A glutamate on an exposed helix, next to a histidine, marks the site studied here on a winged helix-turn-helix domain-containing protein from Streptosporangiaceae. The binder is an antibody Fv. Every structure is a model, and every verdict on binding comes from computing how good the interface looks, with nothing measured.

Target: MSVGLDYDETRPKWRQVYAHVKERIRSGELPPRSKVSEHRLVAEYGVVRDTVRKALRALREDGYVYTEHGIGSFVAEENAWPDD

Starting design: VH: EVQLQESGPSLVKPSQTLSLTCSVTGDSITSGLWSWIRKFPGNKLEYMGYIFDRGMTNYHPSLKSRISITRDTSKNQYYLQLNSVTTEDTATYYCASGSKRVWGAGTTVTVSS VL: DIVLTQSPATLSVTPGDSVSLSCRASQSVDERLHWYQQKSHESPRLLIKYGTKLESGIPSRFSGSGSGTDFTLSINSVETEDFGMYFCQQVSVLGTTFGGGTKLEIK

The predicted pose of the binder on its target:
């Protein structure tokens, strides 16, 4: 399945994936503590795995996602998100 | 608090372009997800699309060939353009914040000769 | 698209009655289901988010239950200001869709 983004060819795809996942988190489509799967994001966004990995790394660095080693990555609680 | 207000013509002729403005107060449109939604006669709702990030858009597949959502951040406004309208595009059009789940009151547009 | 089917289409009640409104999804949306109230010529107002969480400022007589495919909005002791349209919304990667609505009207 695909999200159907019209990617801007003048910007890296991972930044656009990052921006879109961030808004899914902020809108509540991806609720706190829900699992964020690398494989699912690859399928949803129609991009290669390295692109998703870069986007996920940025989401973790900004506090939208956390990783439980050996279990997976999850949406962080709202109080951990950066200010708008 | 955040408020959204739709504006534009109430009557558009078939084959023309429907153009609407959403004026946003109480929040900046430079962050968040800003949507257009319409309600047809008979109360069916359709999510048309949104603009986010630095102007990226996502559109409902059935509208993709004729919809455009744009924005002017200096005016804190975003816009809907729907090309080549028919009577089936008659609806009440809403703008809405996806991040805050707040809607405007809507504006009714009739497409008629 | 994920189809949301609301029932009943119309519910006629007397103030003070307690009611339940149904929203059923064609496939699981987990908890990604929100409930709105819309009165004539007004903006929709969010009542319940994530199937069960009451939005700040909404009276406690409103409650939501369910997950997956079956969701219920309950109003304990309907008040005169509660009459209007109620609709559900799901938000998923497959796109946002809405139910057809239930009209709550005075008997």
């Amino acid at each position: 399945m695909s999200v159907g983004l019209d990617y801007d060819e003048t910007r890296p795809k991972w930044r656009q994936v990052y921006a879109h996942v961030k808004e899914r988190i902020r809108s509540g489509e991806l609720p706190p503590r829900s699992k964020v799967s690398e494989h699912r994001l690859v399928a949803e966004y129609g991009v290669v795995r390295d692109t998703v990995r870069k986007a996920l790394r940025a989401l973790r660095e900004d506090g939208y996602v956390y990783t439980e080693h050996g279990i997976g990555s999850f949406v962080a609680e709202e109080n951990a998100w950066p200010d708008d | 608090e955040v408020q959204l207000q739709e504006s534009g013509p109430s009557l558009v002729k078939p084959s023309q372009t429907l153009s609407l403005t959403c004026s946003v107060t109480g929040d900046s449109i430079t962050s968040g997800l800003w949507s257009w939604i319409r309600k047809f006669p008979g109360n069916k709702l359709e999510y048309m699309g949104y603009i986010f990030d630095r102007g990226m858009t996502n559109y409902h597949p059935s509208l993709k060939s004729r919809i455009s959502i744009t924005r002017d951040t200096s005016k804190n406004q975003y816009y809907l353009q729907l090309n080549s309208v028919t009577t089936e595009d008659t609806a009440t059009y809403y703008c809405a914040s996806g991040s805050k789940r707040v809607w405007g009151a809507g504006t009714t547009v009739t497409v008629s000769s | 698209d994920i189809v949301l089917t609301q029932s009943p289409a119309t519910l006629s009640v007397t103030p003070g009655d307690s009611v339940s409104l149904s929203c059923r999804a064609s496939q699981s949306v987990d908890e990604r289901l929100h409930w709105y109230q819309q009165k004539s010529h007004e903006s929709p107002r969010l009542l319940i988010k994530y199937g069960t969480k009451l939005e700040s400022g909404i009276p406690s007589r409103f409650s939501g239950s369910g997950s997956g495919t079956d969701f219920t909005l309950s109003i304990n002791s309907v008040e005169t200001e509660d009459f209007g349209m109620y609709f559900c919304q799901q938000v998923s990667v497959l796109g946002t869709t809405f139910g057809g609505g239930t009209k709550l009207e005075i008997k």

Numbering is sequential along each chain. Binder residues carry VH or VL, and unprefixed residues belong to the target. VH initially covers the helix bearing His20 and Glu23, while VL lies against the loop from Gly28 to Pro31. Each trial mutates the reference, the best design so far.

## Trial 1

The mutations are VH Phe52→Leu and VL Ser92→Asn. The phenylalanine rests on Leu5, Ala19 and His20, while the serine grazes Glu29. Predicted binding is much weaker. No reliable pose emerges, though leucine plausibly covers less of this patch than a ring does.

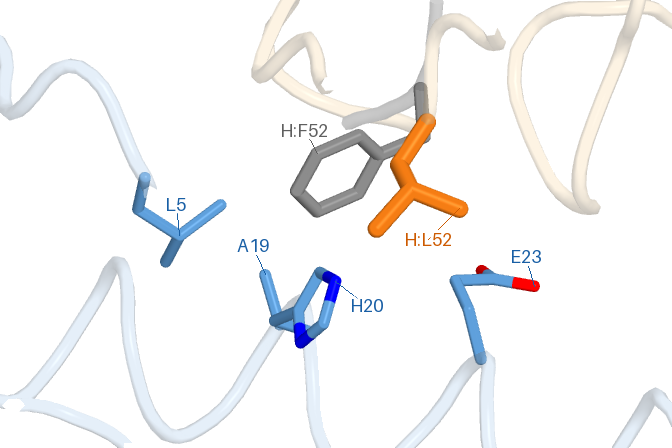
VH Phe52→Leu overlaid on the reference pose near Leu5, Ala19, His20 and Glu23, with the old side chain gray, the new orange and target residues blue. These views use one predicted model apiece and draw its polar contacts as dashes; some don't hold up in repeat predictions, and the text doesn't count them.

## Trial 2

VL Arg32→Tyr replaces a residue lying against Glu29 and near the like-charged Arg40, and VL Ser92→Ile alters the slight Glu29 contact. The variant underperforms in silico. Its placement is uncertain, but losing a positive charge beside Glu29 may outweigh any relief from repulsion.

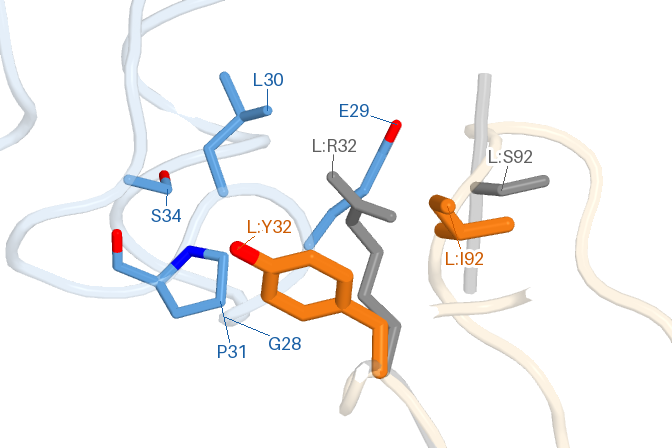
VL Arg32→Tyr and VL Ser92→Ile overlaid on the reference pose near Glu29 and Pro31.

## Trial 3

VH Gly32→Glu changes a residue skimming Glu23, and VH Tyr50→Gly removes a side chain that touches and hydrogen-bonds to His20. By the model, binding is less likely. With no dependable pose, acid repulsion and the missing ring both remain possible causes.

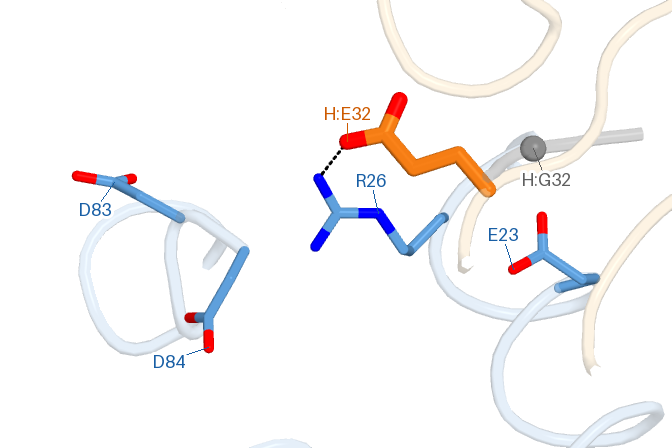
VH Gly32→Glu near Glu23 and Arg26.

## Trial 4

VH Tyr50→Trp swaps the ring bonded to His20, alongside VH Tyr59→Ser at a position without steady contact. This design is predicted to bind far more weakly. The pose is unresolved, but tryptophan, like glycine, lacks the hydroxyl that probably suits His20.

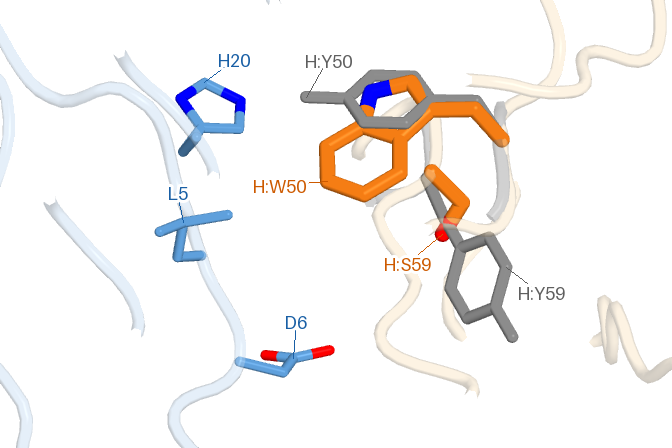
VH Tyr50→Trp and VH Tyr59→Ser overlaid on the reference pose near Leu5, Asp6 and His20.

## Trial 5

VH Thr57→Lys and VL Ser92→His enlarge residues that just reach Asp6 and Glu29, respectively. Predicted binding weakens. No trustworthy pose is available to explain why.

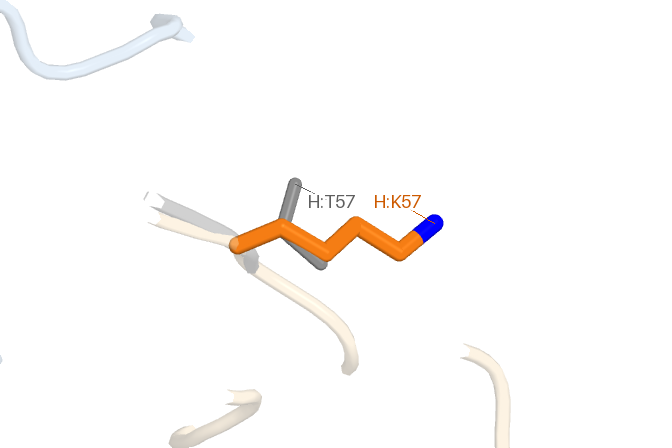
VH Thr57→Lys, with no target residue close enough to draw.

## Trial 6

VH Phe52→Leu, at the Leu5, Ala19 and His20 patch, joins VL Val93→Ile. The valine touches Val3 and Glu44, and its backbone bonds to Glu29. The pair underperforms badly in silico. Although the pose is uncertain, the mutation shared with trial 1 casts suspicion on the lost ring.

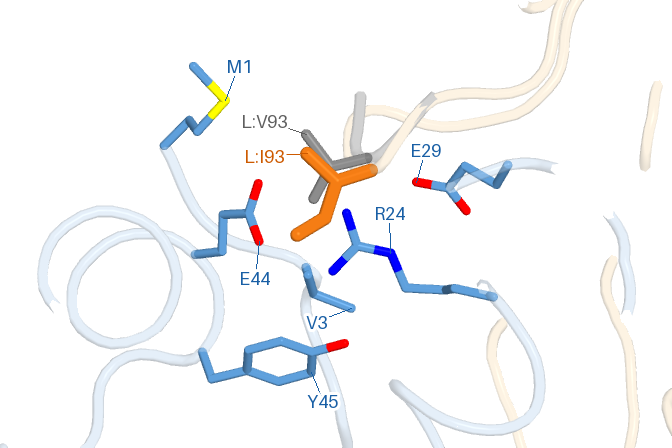
VL Val93→Ile overlaid on the reference pose near Val3, Glu29 and Glu44.

## Trial 7

VH Phe52→Leu now accompanies VH Ser99→Asp, which replaces a hydrogen-bond partner of Glu23. The model makes binding far less likely. Again no pose is convincing, but an acid facing Glu23 could compound the loss of aromatic contact.

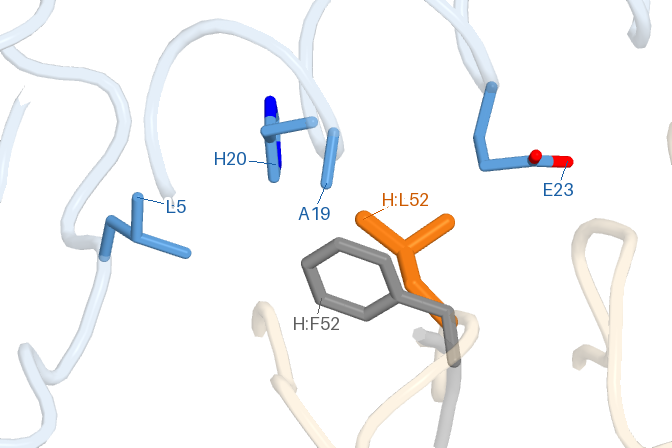
VH Phe52→Leu near Leu5, Ala19, His20 and Glu23.

## Trial 8

VL Val91→Pro changes a residue resting on Glu29, and VL Val93→Ile changes the one against Val3 and Glu44. Predicted binding is much stronger, and this design becomes the reference.

VL Pro91 covers Gly28 and Glu29. VL Ile93 keeps the backbone bond to Glu29 but now lies against His20, Glu23 and Arg24. VH Ser99 reaches Arg26, and VH Arg101 trades its backbone partner Ser27 for Arg26 while gaining a salt bridge to Glu78. Proline may stiffen the loop so that isoleucine settles on the helix, though neither mutation is tested alone.

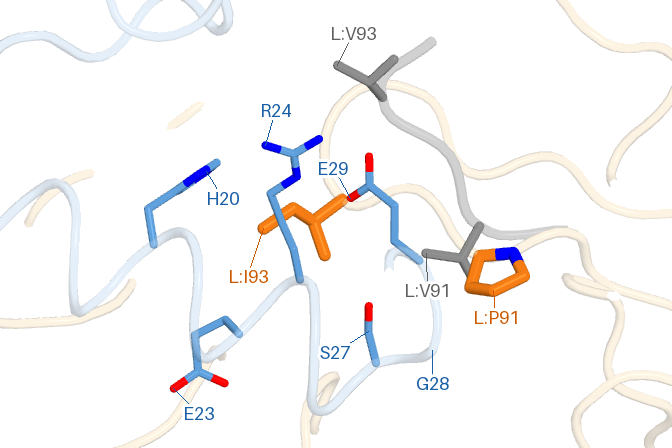
VL Val91→Pro and VL Val93→Ile near His20, Glu23, Arg24, Gly28 and Glu29, with the old binder overlaid on the new pose.

## Trial 9

VH Met56→Leu alters a contact with Leu5 and Gln16, and VH Gly98→Phe adds a ring where glycine brushes Arg26 and Ser27. The variant is predicted to bind more tightly, so both mutations carry into the new reference.

VH Leu56 keeps only Leu5, and VH Phe98 remains marginal. VH Phe52 gains Glu23, while VH Asp53 leaves Ala19 and VH Arg101 loses its Arg26 bond. These contacts do not clearly explain the gain.

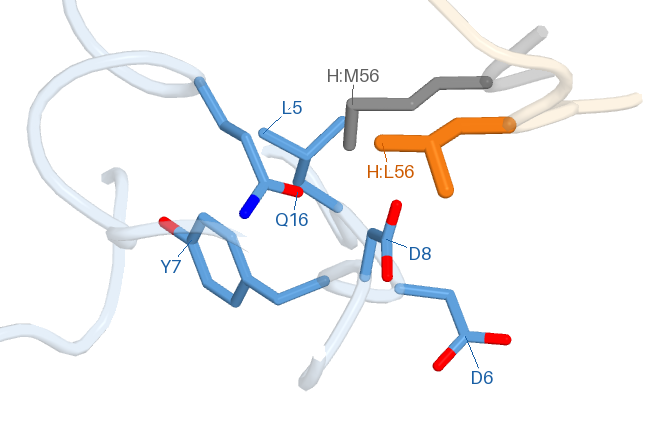
VH Met56→Leu near Leu5 and Gln16.

## Trial 10

VH Thr30→Ser affects a residue with no steady contact, and VL Glu31→Ile one that leans on Pro31. Predicted binding is about the same, and the reference stands. Isoleucine also touches Pro31, suggesting that this contact needs no charge.

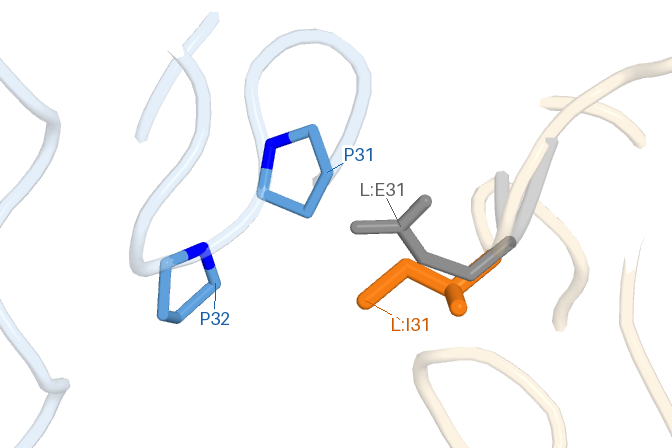
VL Glu31→Ile near Pro31 and Pro32.

## Trial 11

VH Arg54→Gly removes a side chain pressed against the like-charged Arg11, while VL Ser92→Asn revisits the edge of Glu29. In silico, performance is essentially unchanged. Both new residues make only glancing contact, and VH Asp53 loses its salt bridge to Arg11. Less repulsion may offset less attraction.

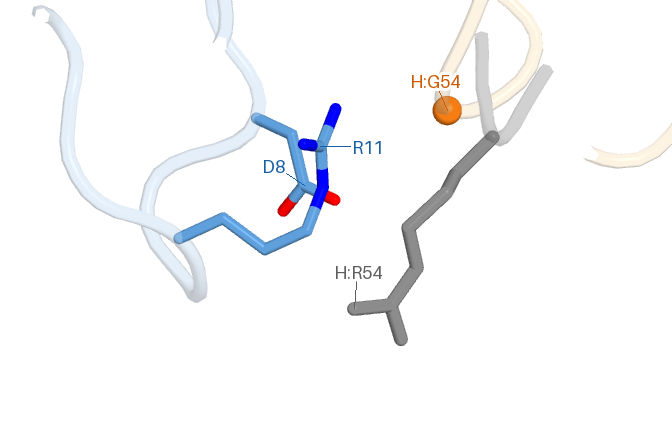
VH Arg54→Gly near Asp8 and Arg11.

## Trial 12

VH Arg54→Gly, beside Arg11, is paired with VL Asp30→Glu, which has no steady contact. The design is about as likely to bind, by the model. VL Glu30 stays clear, and the Arg11 salt bridge again disappears, so that bridge seems dispensable here.

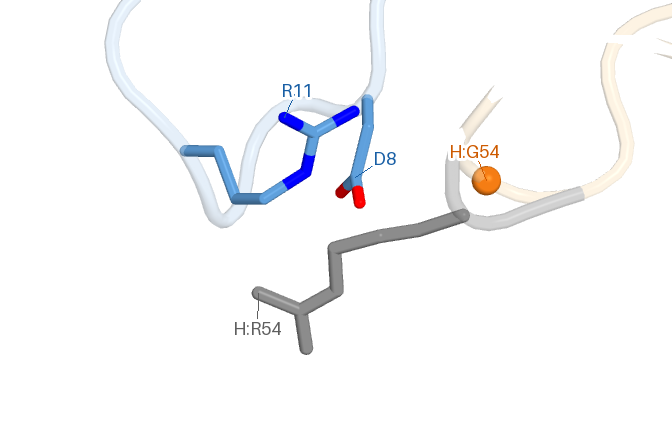
VH Arg54→Gly beside Asp8 and Arg11.

## Trial 13

VH Phe52→Leu replaces the ring now spanning Leu5, Ala19, His20 and Glu23, together with VH Arg54→Gly next to Arg11. Predicted binding is weaker. Leucine reaches only His20 and Glu23, and VH Asn58 loses its hydrogen bond to the Val3 backbone. Since the glycine is tolerated in trials 11 and 12, the leucine is the likely cause.

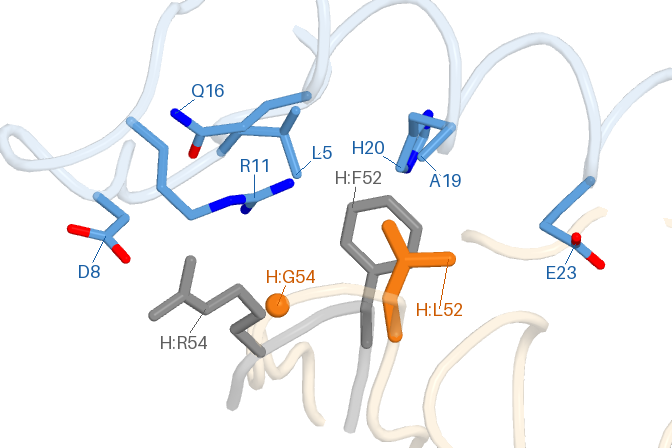
VH Phe52→Leu and VH Arg54→Gly near Leu5, Arg11, Ala19 and His20.

## Trial 14

VH Arg54→Gln neutralizes the neighbor of Arg11, and VH Ser99→His replaces the serine that bonds to Glu23 and touches Arg26. The result is predicted to bind much more weakly. Glutamine still meets Arg11, but histidine keeps only Arg26, and VL Tyr50 loses a hydrogen bond to Glu78. Histidine may be too bulky to reproduce the Glu23 bond.

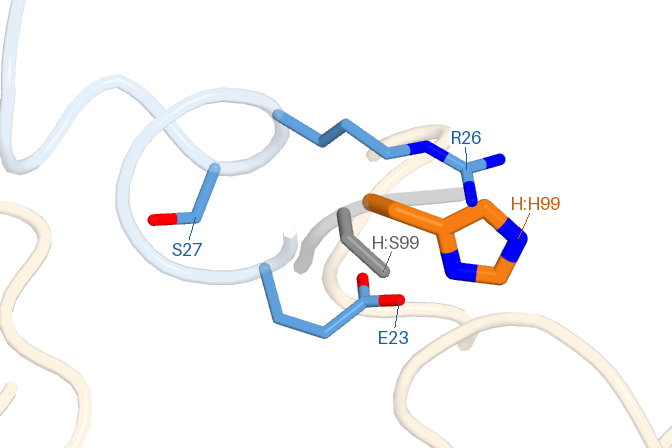
VH Ser99→His near Glu23, Arg26 and Ser27.

## Trial 15

VH Leu33→Phe enlarges a residue resting on Glu23, and VH Asp53→Gly deletes the acid paired with Arg11. Binding becomes far less likely in the model. The new ring touches His20 as well as Glu23, the glycine has no steady contact, and VH Tyr50 loses its His20 bond. Crowding at the helix may contribute, since losing the salt bridge costs little in earlier trials.

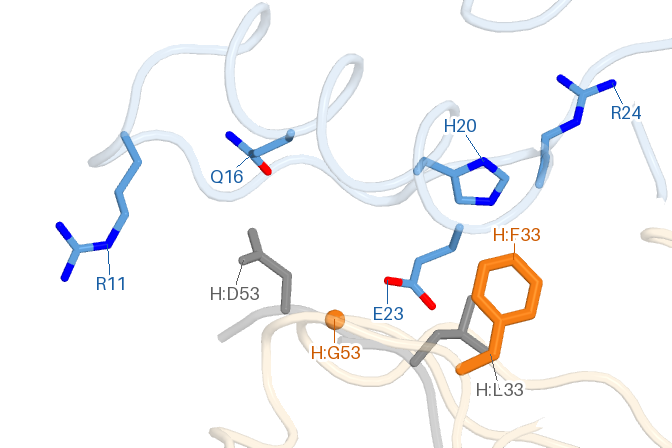
VH Leu33→Phe and VH Asp53→Gly near Arg11, His20 and Glu23.

## Trial 16

VH Phe52→Leu, on the helix, comes with VH Arg54→Asn, by Arg11. Predicted binding falls sharply. Leucine again misses Leu5 and Ala19, and asparagine only grazes Gln16. The Val3 bond is lost, and VH Asp53 leaves Arg11 to sit near Glu23, where repulsion may deepen the loss.

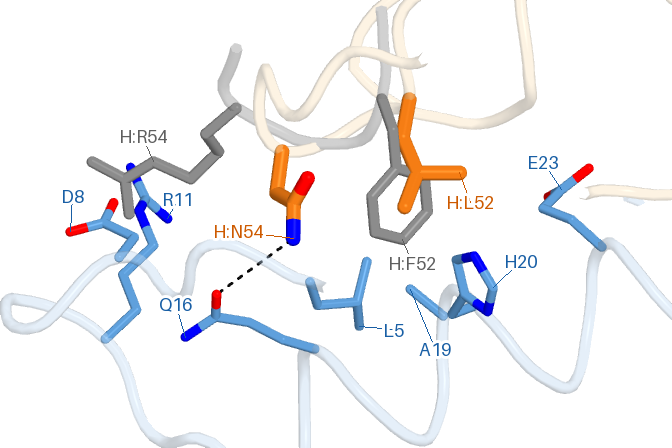
VH Phe52→Leu and VH Arg54→Asn near Leu5, Arg11, Gln16 and Ala19.

## Trial 17

VH Gly32→Phe and VH Ser99→Glu change residues that respectively skim and hydrogen-bond to Glu23. The variant greatly underperforms in silico. The ring finds no steady contact, and the glutamate gains a salt bridge to Arg26 but lies close to Glu23. Bonds from VH Asn58 and VL Tyr50 also vanish. Charge repulsion may outweigh the new bridge.

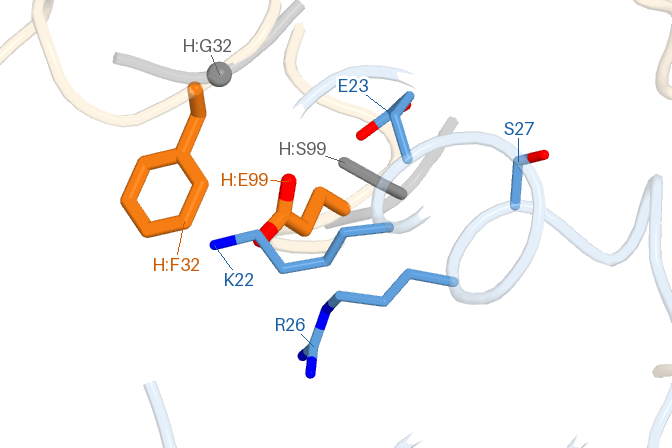
VH Ser99→Glu and VH Gly32→Phe near Glu23 and Arg26.

## Trial 18

VH Asp53→Thr replaces the salt-bridge partner of Arg11, and VL His34→Lys a residue bonded to the Ser27 backbone. Predicted binding is weaker. Lysine keeps that bond, threonine makes no steady contact, and VH Arg54 pairs with Asp8. Lost contacts with Val3, Glu23 and Gly28 suggest a shifted fit, attributable to neither mutation alone.

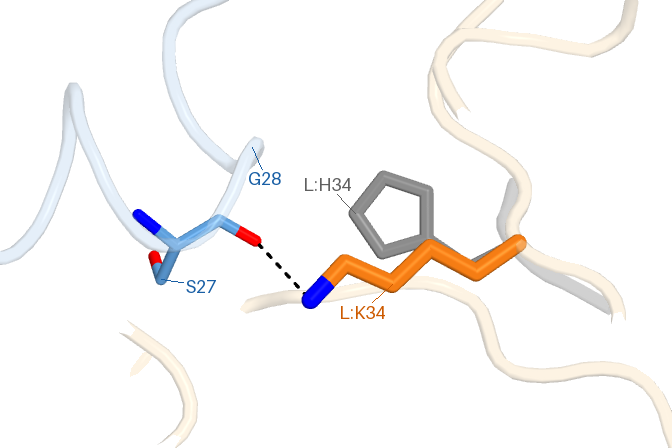
VL His34→Lys near Ser27 and Gly28.

## What the target favors

The best design comes from trial 9 and carries VH Met56→Leu, VH Gly98→Phe, VL Val91→Pro and VL Val93→Ile. It has a confidently modelled interface and is predicted to bind far more tightly than the start.

Final design: VH: EVQLQESGPSLVKPSQTLSLTCSVTGDSITSGLWSWIRKFPGNKLEYMGYIFDRGLTNYHPSLKSRISITRDTSKNQYYLQLNSVTTEDTATYYCASFSKRVWGAGTTVTVSS VL: DIVLTQSPATLSVTPGDSVSLSCRASQSVDERLHWYQQKSHESPRLLIKYGTKLESGIPSRFSGSGSGTDFTLSINSVETEDFGMYFCQQPSILGTTFGGGTKLEIK

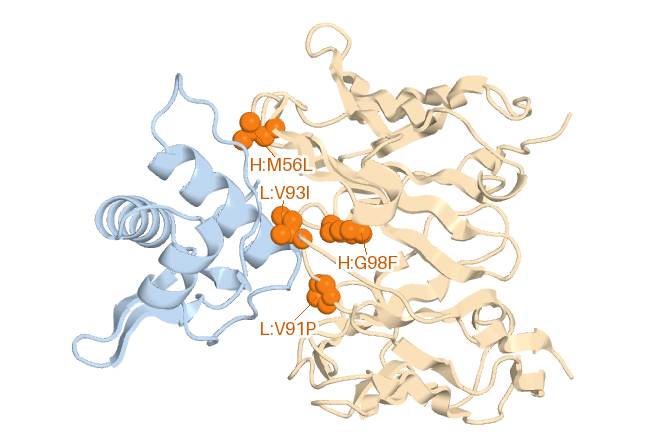
The final complex, with the target pale blue, the binder pale orange and the mutated side chains as orange spheres.

The predictions favor close coverage of the helix around His20 and Glu23: an aromatic ring at VH 52 that also reaches Leu5 and Ala19, tyrosine at VH 50 bonding to His20, and a small hydrogen-bond donor at VH 99 facing Glu23. They favor proline at VL 91 together with isoleucine at VL 93, covering the Gly28–Glu29 loop and the adjoining helix, and leucine at VH 56 together with phenylalanine at VH 98. The modelled interface also includes salt bridges from VH Arg101 and VL Lys49 to Glu78, which no trial tests directly.

VL 31 and VH 54 appear more forgiving. Although the mutations come in pairs, the predictions argue against leucine at VH 52, acids facing Glu23, and added bulk at VH 32, VH 33 or VH 99.